The target is a DUF2442 domain-containing protein from Sphingomonas: MLALEIIGEHEIYVWHVDGVAGRVKFEDGFFHGVFAHLKDSALFDEVDVVCGAVAWPGELDIAPDAMHDELAAHGEWILN

The starting binder is an antibody Fv: VH: EVQLVESGGGVVQPGRSLRLSCAASGFTLSKRYMHWVRQAPGKGPEWVAVITARGGETHSADSVKGRFTISRDNSFNTLYLQMNSLGPEDTAVYYCARTRIFFGSPDPPIFFRFWGQGTLVTVSS VL: QSVLTQPPSVSGAPGQRVTISCTGSSSNNLSLVAVHWYQQLPGRAPKLLIFDNKVRLSGVPDRFSGSKSGTSASLAITGLQTEDEAYYYCQSRIYGSYDLVFGGGTKVTVL

Co-folded model of the target and the binder:
Amino acid sequence: MLALEIIGEHEIYVWHVDGVAGRVKFEDGFFHGVFAHLKDSALFDEVDVVCGAVAWPGELDIAPDAMHDELAAHGEWILN
Amino acid sequence: EVQLVESGGGVVQPGRSLRLSCAASGFTLSKRYMHWVRQAPGKGPEWVAVITARGGETHSADSVKGRFTISRDNSFNTLYLQMNSLGPEDTAVYYCARTRIFFGSPDPPIFFRFWGQGTLVTVSS
Amino acid sequence: QSVLTQPPSVSGAPGQRVTISCTGSSSNNLSLVAVHWYQQLPGRAPKLLIFDNKVRLSGVPDRFSGSKSGTSASLAITGLQTEDEAYYYCQSRIYGSYDLVFGGGTKVTVL
Repeated sequence: MLALEIIGEHEIYVWHVDGVAGRVKFEDGFFHGVFAHLKDSALFDEVDVVCGAVAWPGELDIAPDAMHDELAAHGEWILN
Repeated sequence: EVQLVESGGGVVQPGRSLRLSCAASGFTLSKRYMHWVRQAPGKGPEWVAVITARGGETHSADSVKGRFTISRDNSFNTLYLQMNSLGPEDTAVYYCARTRIFFGSPDPPIFFRFWGQGTLVTVSS
Repeated sequence: QSVLTQPPSVSGAPGQRVTISCTGSSSNNLSLVAVHWYQQLPGRAPKLLIFDNKVRLSGVPDRFSGSKSGTSASLAITGLQTEDEAYYYCQSRIYGSYDLVFGGGTKVTVL
């Protein structure tokens, strides 16, 4: 089961069922296109786990396999 | 900006009641587990109670069970603590706090990144 | 109510290393739960430093570190500075319970 917690402005910590965990930082380059509105921290704070993925309202999500693999390989993921 | 503002503290006599409020802004209260944590003068913090995001379930520390009731009004983005039968041991600064994670398997880490500045309750005769 | 055990005080000179222990009881086995650490300055609310045993929040100096071995957790402060003089609390949950518990606190004094 995937769980998350907000640990800073545009920063989350993610736990995977298999024990893979780490911080995910969302830098300014991430907030474009369909994600542009999430630069507003109140809207970013609506993040949740939906069907095993980090997601926001409006069917916006981050690929869960990519997140898992980045955290497993590097201990963190910086999205820019 | 996420903010939690506690209010309703004051000086009360033993045996009386008091209701605390916590006004939340910058986030949707109905999507969060909410807690009360208190800290008596010169002591460490003491967890008091939790309420689920939808308000259907509550849990309280044994020290306040039966006397304190946590509740929420999601339409006003507000958390409450009703405190009955107050005694001197209830004198403390009362903080509200939020979590997204409350429980799961395996046992989830539950920690408090956001604290209000608190509201002081003093129970004295 | 359960309380995690911490030493009441520790002290060190500027530049030195201090450690703060946090131990549970037989009914609150810290090997089964994560431990978190808070700093509290006088007149202020507690501030989270370390969560999930060893993960430092962004903005917390790297001279703060957390660890857990068996049923004991530890916060270390290296390169002790005057502004580190504060109270420090550990916190966990009781395994299989909704209850959360804090330590009684440790005052760090900078000599």

The site centres on target strands carrying Leu4, Glu5, Ile6, Ile7, Tyr13 and Trp15, with an acidic stretch at Asp45, Glu46 and Asp48. Heavy CDR3 and the light CDR2 region make most of the starting contacts. Binder residues are labelled heavy or light, and unlabelled ones are the target's. Numbering runs sequentially along each chain, not by an antibody scheme.

Every verdict on binding comes from a prediction, and the structures too are computed rather than measured. Each mutant is built on and compared with the baseline, the best design so far.

## Mutant 1: heavy 32

Histidine goes in place of heavy Arg32, a CDR1 residue that forms a salt bridge with Asp45 and hydrogen-bonds to its backbone. With this substitution, the antibody is predicted to bind better, and it becomes the baseline.

The histidine makes no lasting contact. Elsewhere, heavy Pro108 settles against Trp15 and light Asp52 moves its hydrogen bond from Trp15 to Tyr13, while some other packing on those rings is lost. The contacts don't clearly explain the gain, but this salt bridge looks dispensable.

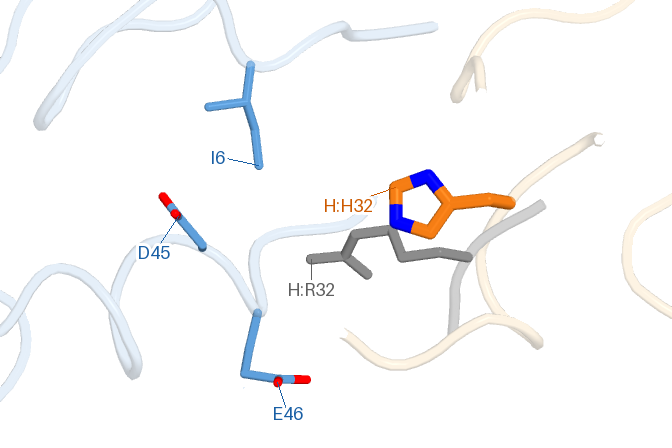
Histidine (orange) in place of heavy Arg32 (gray), with target Ile6, Asp45 and Glu46 in blue. Throughout, dashed lines are the polar contacts of just the one model drawn; some don't hold up in repeat predictions, and the text doesn't count them.

## Mutant 2: heavy 103 and 108

In CDR3, proline goes in place of heavy Phe103, which has no stable contact, and leucine in place of heavy Pro108, which rests on Trp15. The predicted effect is to strengthen binding, so both carry forward alongside heavy His32.

Heavy Leu108 lies against Leu2 and Ala3, while heavy Pro103 stays off the target. Heavy Arg98 pairs with Asp45, heavy Arg100 adds contact with Ile6, and heavy Phe111 regains Trp15. The leucine plausibly extends the hydrophobic footprint and the proline may stiffen the loop, but neither can be credited alone.

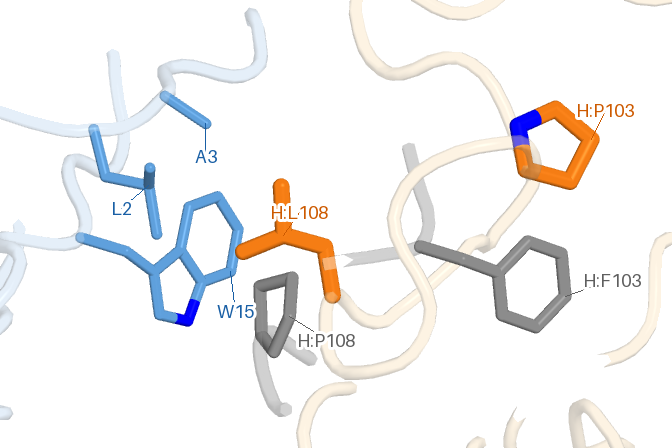
Leucine in place of heavy Pro108 and proline in place of heavy Phe103, with target Leu2, Ala3 and Trp15.

## Mutant 3: heavy 98 and 108

This mutant has proline in place of heavy Arg98, the partner of Asp45, and serine in place of heavy Leu108, which covers Leu2 and Ala3. The computed verdict is destabilizing for binding, and the baseline stays.

The proline only grazes Glu5, and the serine holds nothing steadily. A charge pair and a hydrophobic contact disappear together, so either loss could be responsible.

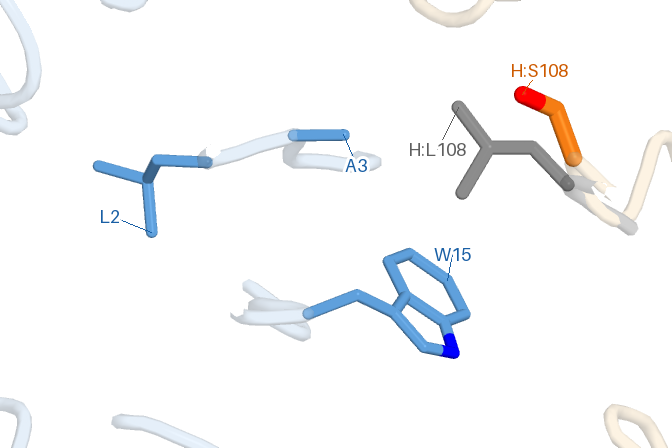
Serine in place of heavy Leu108, with target Leu2, Ala3 and Trp15.

## Mutant 4: heavy 111

Tyrosine goes in place of heavy Phe111, whose ring sits against Glu5, Ile7 and Trp15. In this antibody, the substitution sharply reduces predicted binding and is dropped.

The tyrosine hydrogen-bonds to Glu5, but the old ring packing is gone, the antibody shifts, and heavy Arg98 loses Asp45. The likely reading is that this spot cannot accommodate an added hydroxyl without rearranging, at a cost the new bond doesn't repay.

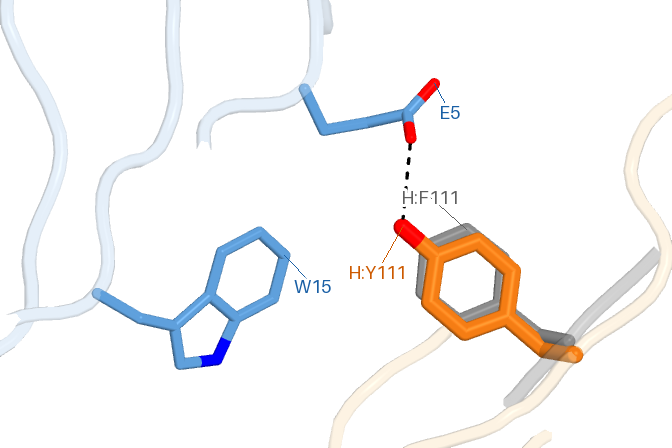
Tyrosine in place of heavy Phe111 near target Glu5 and Trp15, with the old binder overlaid on the new pose.

## Mutant 5: heavy 100

Asparagine goes in place of heavy Arg100. This CDR3 arginine lies along Leu4, Glu5 and Ile6, bonds through its backbone to Glu5, hydrogen-bonds to the backbones of Asp45 and Val47, and pairs with Asp48. The substitution appears to impair modelled binding severely and is not kept.

The asparagine retains only packing against Glu5. It is probably too short to reach from the strand to the acidic stretch, and it has no positive charge to offer there.

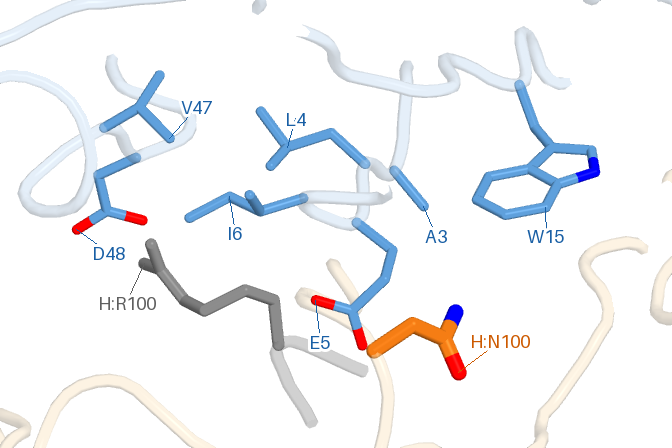
Asparagine in place of heavy Arg100, with target residues including Leu4, Glu5, Ile6, Val47 and Asp48.

## Mutant 6: heavy 104

Aspartate goes in place of heavy Gly104, a CDR3 residue with no persistent target contact. If this substitution is made, the antibody is expected to bind about equally well, so the baseline keeps its glycine.

The aspartate also stays clear of the target, which presumably explains why a negative charge is tolerated despite the acidic site.

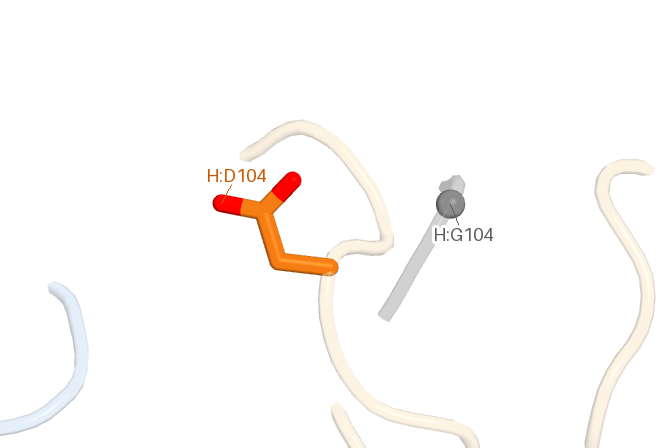
Aspartate in place of heavy Gly104, with the old binder overlaid on the new pose and no target residue near enough to draw.

## Mutant 7: heavy 99

Histidine goes in place of heavy Thr99, which just brushes Glu5. What this does to predicted binding is weaken it, and the threonine stays.

The histidine makes the same marginal contact, but its neighbours suffer: heavy Arg98 loses its salt bridge with Asp45, and heavy Arg100 comes off Leu4. A bulkier residue between the arginines may disturb their placement.

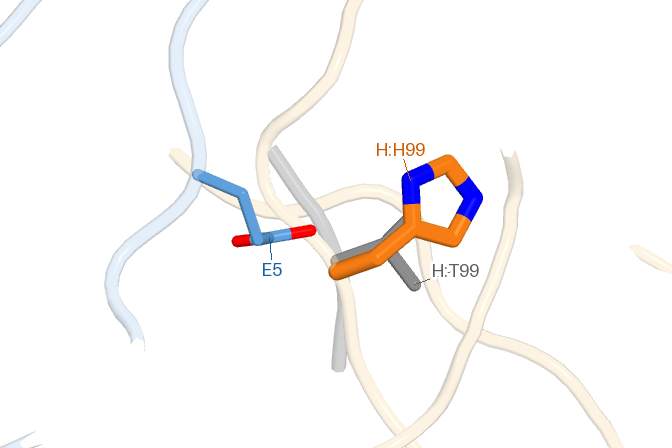
Histidine in place of heavy Thr99, beside target Glu5.

## Mutant 8: heavy 100 and 105

Asparagine in place of heavy Arg100, which spans the strand and acidic stretch, now comes with leucine in place of heavy Ser105, which has no regular contact. The prediction is strongly destabilizing for binding, and neither is kept.

The asparagine again rests only on Glu5, and the leucine skims Met1 and Val17. The pose moves and heavy Ile101 leaves Trp15. Given mutant 5, losing the arginine is probably explanation enough.

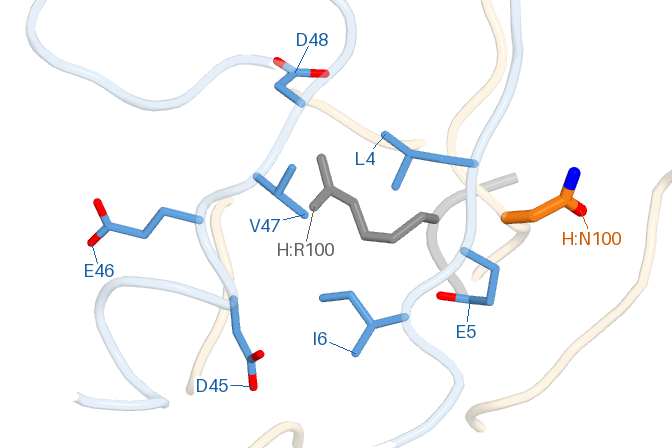
Asparagine in place of heavy Arg100, with target Leu4 to Ile6 and Asp45 to Asp48.

## Mutant 9: light 51

Tryptophan goes in place of light Phe51, a framework residue seated on Ile7 and Tyr13. Here the substitution greatly reduces computed binding, so the baseline stands.

The tryptophan keeps those contacts and reaches Trp15 too. However, Trp15 loses its packing with heavy Phe111 and its hydrogen bond with light Asp52, suggesting that the larger ring crowds out better partners.

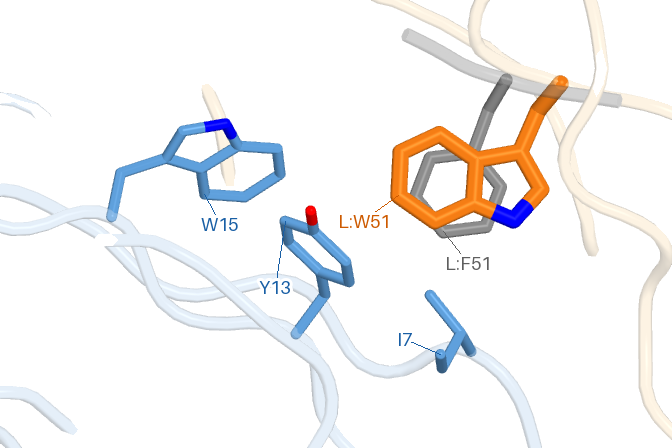
Tryptophan in place of light Phe51, with target Ile7, Tyr13 and Trp15.

## Mutant 10: heavy 26 and light 51

Glutamine goes in place of heavy Gly26, at the fringe of Ala42, and threonine in place of light Phe51, the ring on Ile7 and Tyr13. The pair appears to impair predicted binding badly and is discarded.

The glutamine remains peripheral, the threonine has no firm contact, and light Asp52 switches its hydrogen bond from Trp15 to Tyr13. Lost aromatic packing is the likelier cause, although the heavy substitution can't be excluded.

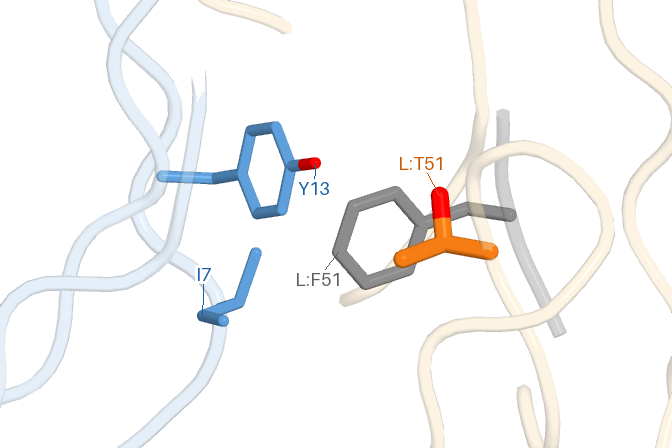
Threonine in place of light Phe51, with target Ile7 and Tyr13.

## Mutant 11: light 51 and 57

Tryptophan in place of light Phe51 is combined with isoleucine in place of light Leu57. Both old residues lean on Ile7, and the phenylalanine also on Tyr13. If both are made, the antibody is predicted to bind far worse, so neither carries forward.

The tryptophan again reaches Trp15 while the same neighbouring contacts vanish, and the isoleucine scarcely meets Ile7. The tryptophan was very costly alone, so the isoleucine's share is unclear.

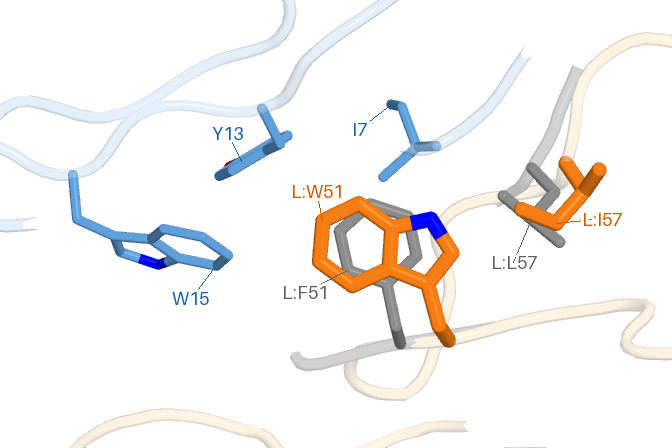
Tryptophan in place of light Phe51 and isoleucine in place of light Leu57, with target Ile7, Tyr13 and Trp15.

## Mutant 12: heavy 109 and light 52

Leucine goes in place of heavy Pro109 and glutamate in place of light Asp52. Both originals press against Trp15, and the aspartate also hydrogen-bonds to it. The modelled effect is to weaken binding greatly, leaving the baseline unchanged.

The leucine hardly reaches Trp15, while the glutamate lies on Tyr13 and Trp15 without that hydrogen bond. The fit around Trp15 seems to depend on geometry as well as chemistry, though the substitutions can't be separated.

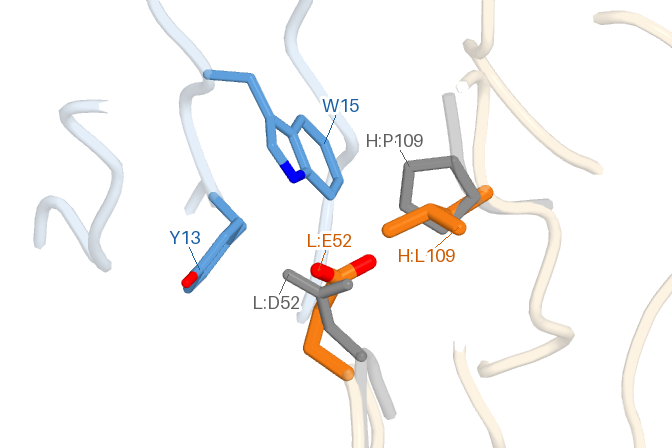
Glutamate in place of light Asp52 and leucine in place of heavy Pro109, with target Tyr13 and Trp15.

## Mutant 13: heavy 100 and 108

Tyrosine goes in place of heavy Arg100, the link from the strand to Asp48, and lysine in place of heavy Leu108, which contacts Leu2 and Ala3. The computed verdict is heavily destabilizing for binding, and both are dropped.

The tyrosine lies on Ala3 and Leu4 and hydrogen-bonds to Asp48, while the lysine finds no steady partner and the pose shifts. A neutral ring probably can't reproduce the arginine's salt bridge and backbone bonds, and losing the leucine may add to the cost.

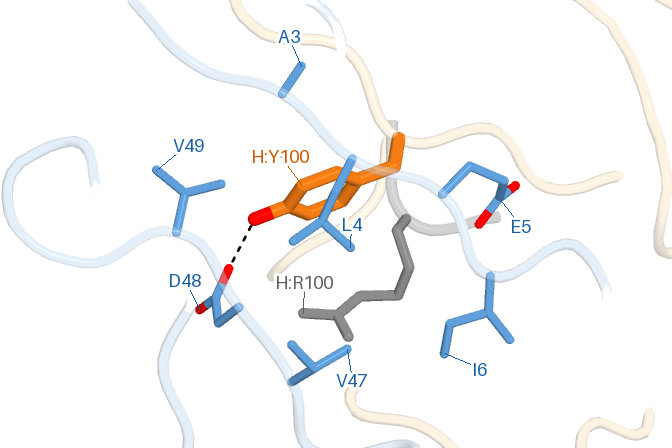
Tyrosine in place of heavy Arg100, with target Ala3 to Ile6 and Val47 to Val49.

## Mutant 14: heavy 108 and light 58

Proline returns in place of heavy Leu108, the contact for Leu2 and Ala3, and leucine goes in place of light Ser58, which hydrogen-bonds to Glu11 and Arg23. Together they steeply reduce predicted binding and are not retained.

The proline makes no consistent contact. Light Leu58 trades the serine's bonds for packing on Gly8 and a backbone-to-backbone bond with Ile7, and the antibody repositions, losing the heavy Arg98 salt bridge. Either substitution could drive that movement.

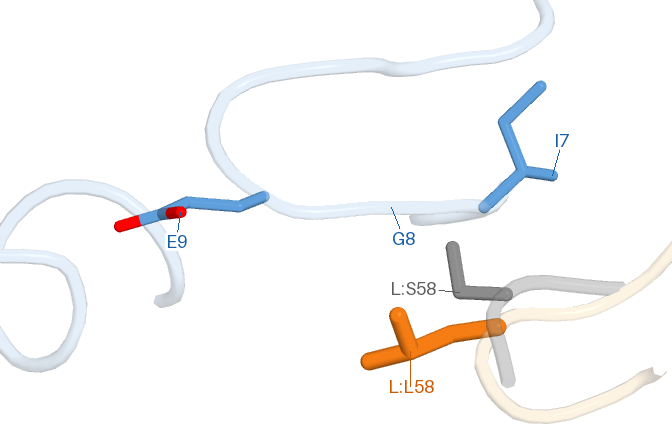
Leucine in place of light Ser58 near target Ile7, Gly8 and Glu9, with the old binder overlaid on the new pose.

## Mutant 15: heavy 27 and 100

Glutamine goes in place of heavy Phe27, which lightly touches Asp45, and tyrosine in place of heavy Arg100, with its network across the strand and acidic stretch. The combination appears to impair modelled binding severely, and the baseline holds.

The glutamine bonds to the Asp45 backbone. The tyrosine covers Ala3 and Leu4 and keeps the backbone bond to Glu5, but has no bonds to the acidic stretch. As in mutant 13, the missing arginine is the main suspect, though tyrosine is never tested alone.

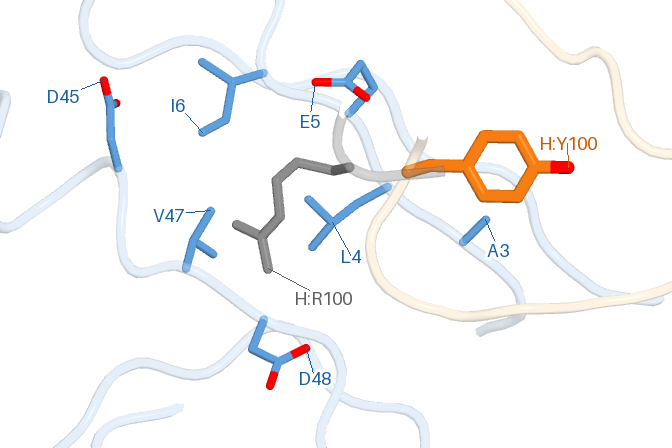
Tyrosine in place of heavy Arg100, with target Ala3 to Ile6, Asp45, Val47 and Asp48.

## What the predictions favor

The best design is mutant 2, carrying heavy His32, Pro103 and Leu108: VH: EVQLVESGGGVVQPGRSLRLSCAASGFTLSKHYMHWVRQAPGKGPEWVAVITARGGETHSADSVKGRFTISRDNSFNTLYLQMNSLGPEDTAVYYCARTRIFPGSPDLPIFFRFWGQGTLVTVSS VL: QSVLTQPPSVSGAPGQRVTISCTGSSSNNLSLVAVHWYQQLPGRAPKLLIFDNKVRLSGVPDRFSGSKSGTSASLAITGLQTEDEAYYYCQSRIYGSYDLVFGGGTKVTVL

It is predicted to bind far better than the start, with moderate confidence in the modelled interface.

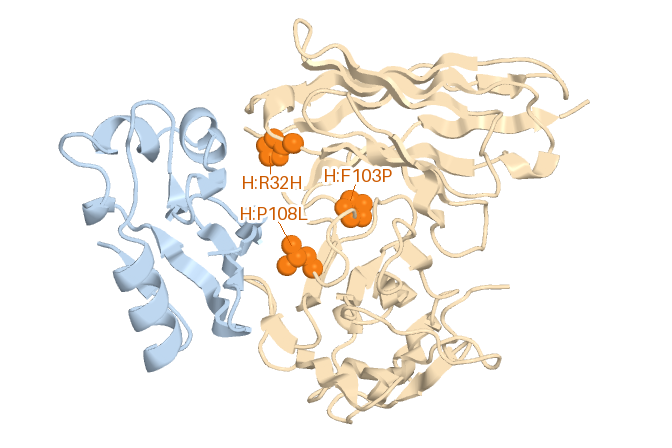
The final complex, with the target pale blue, the binder pale orange and the side chains that differ from the start as orange spheres.

The predictions favor a long, positive side chain at heavy 100, where arginine ties the Leu4 to Ile6 strand to the acidic stretch. Heavy Arg98 supports it at Asp45, and threonine fares better than histidine between them. Positive charge is not needed everywhere, since heavy 32 does better as histidine.

Over Ile7, Tyr13 and Trp15, the models favor phenylalanine at heavy 111 and light 51. With less certainty, because the evidence comes from paired substitutions, they also favor a hydrophobic leucine at heavy 108, prolines at heavy 103 and 109, and short hydrogen-bonding side chains at light 52 and 58.

The predictions argue against shortening or neutralizing heavy Arg100, adding a hydroxyl to heavy Phe111, and enlarging or probably shrinking light Phe51. On this target, a new contact is usually a poor trade when it displaces the packing around Trp15 or loosens the hold on the acidic stretch.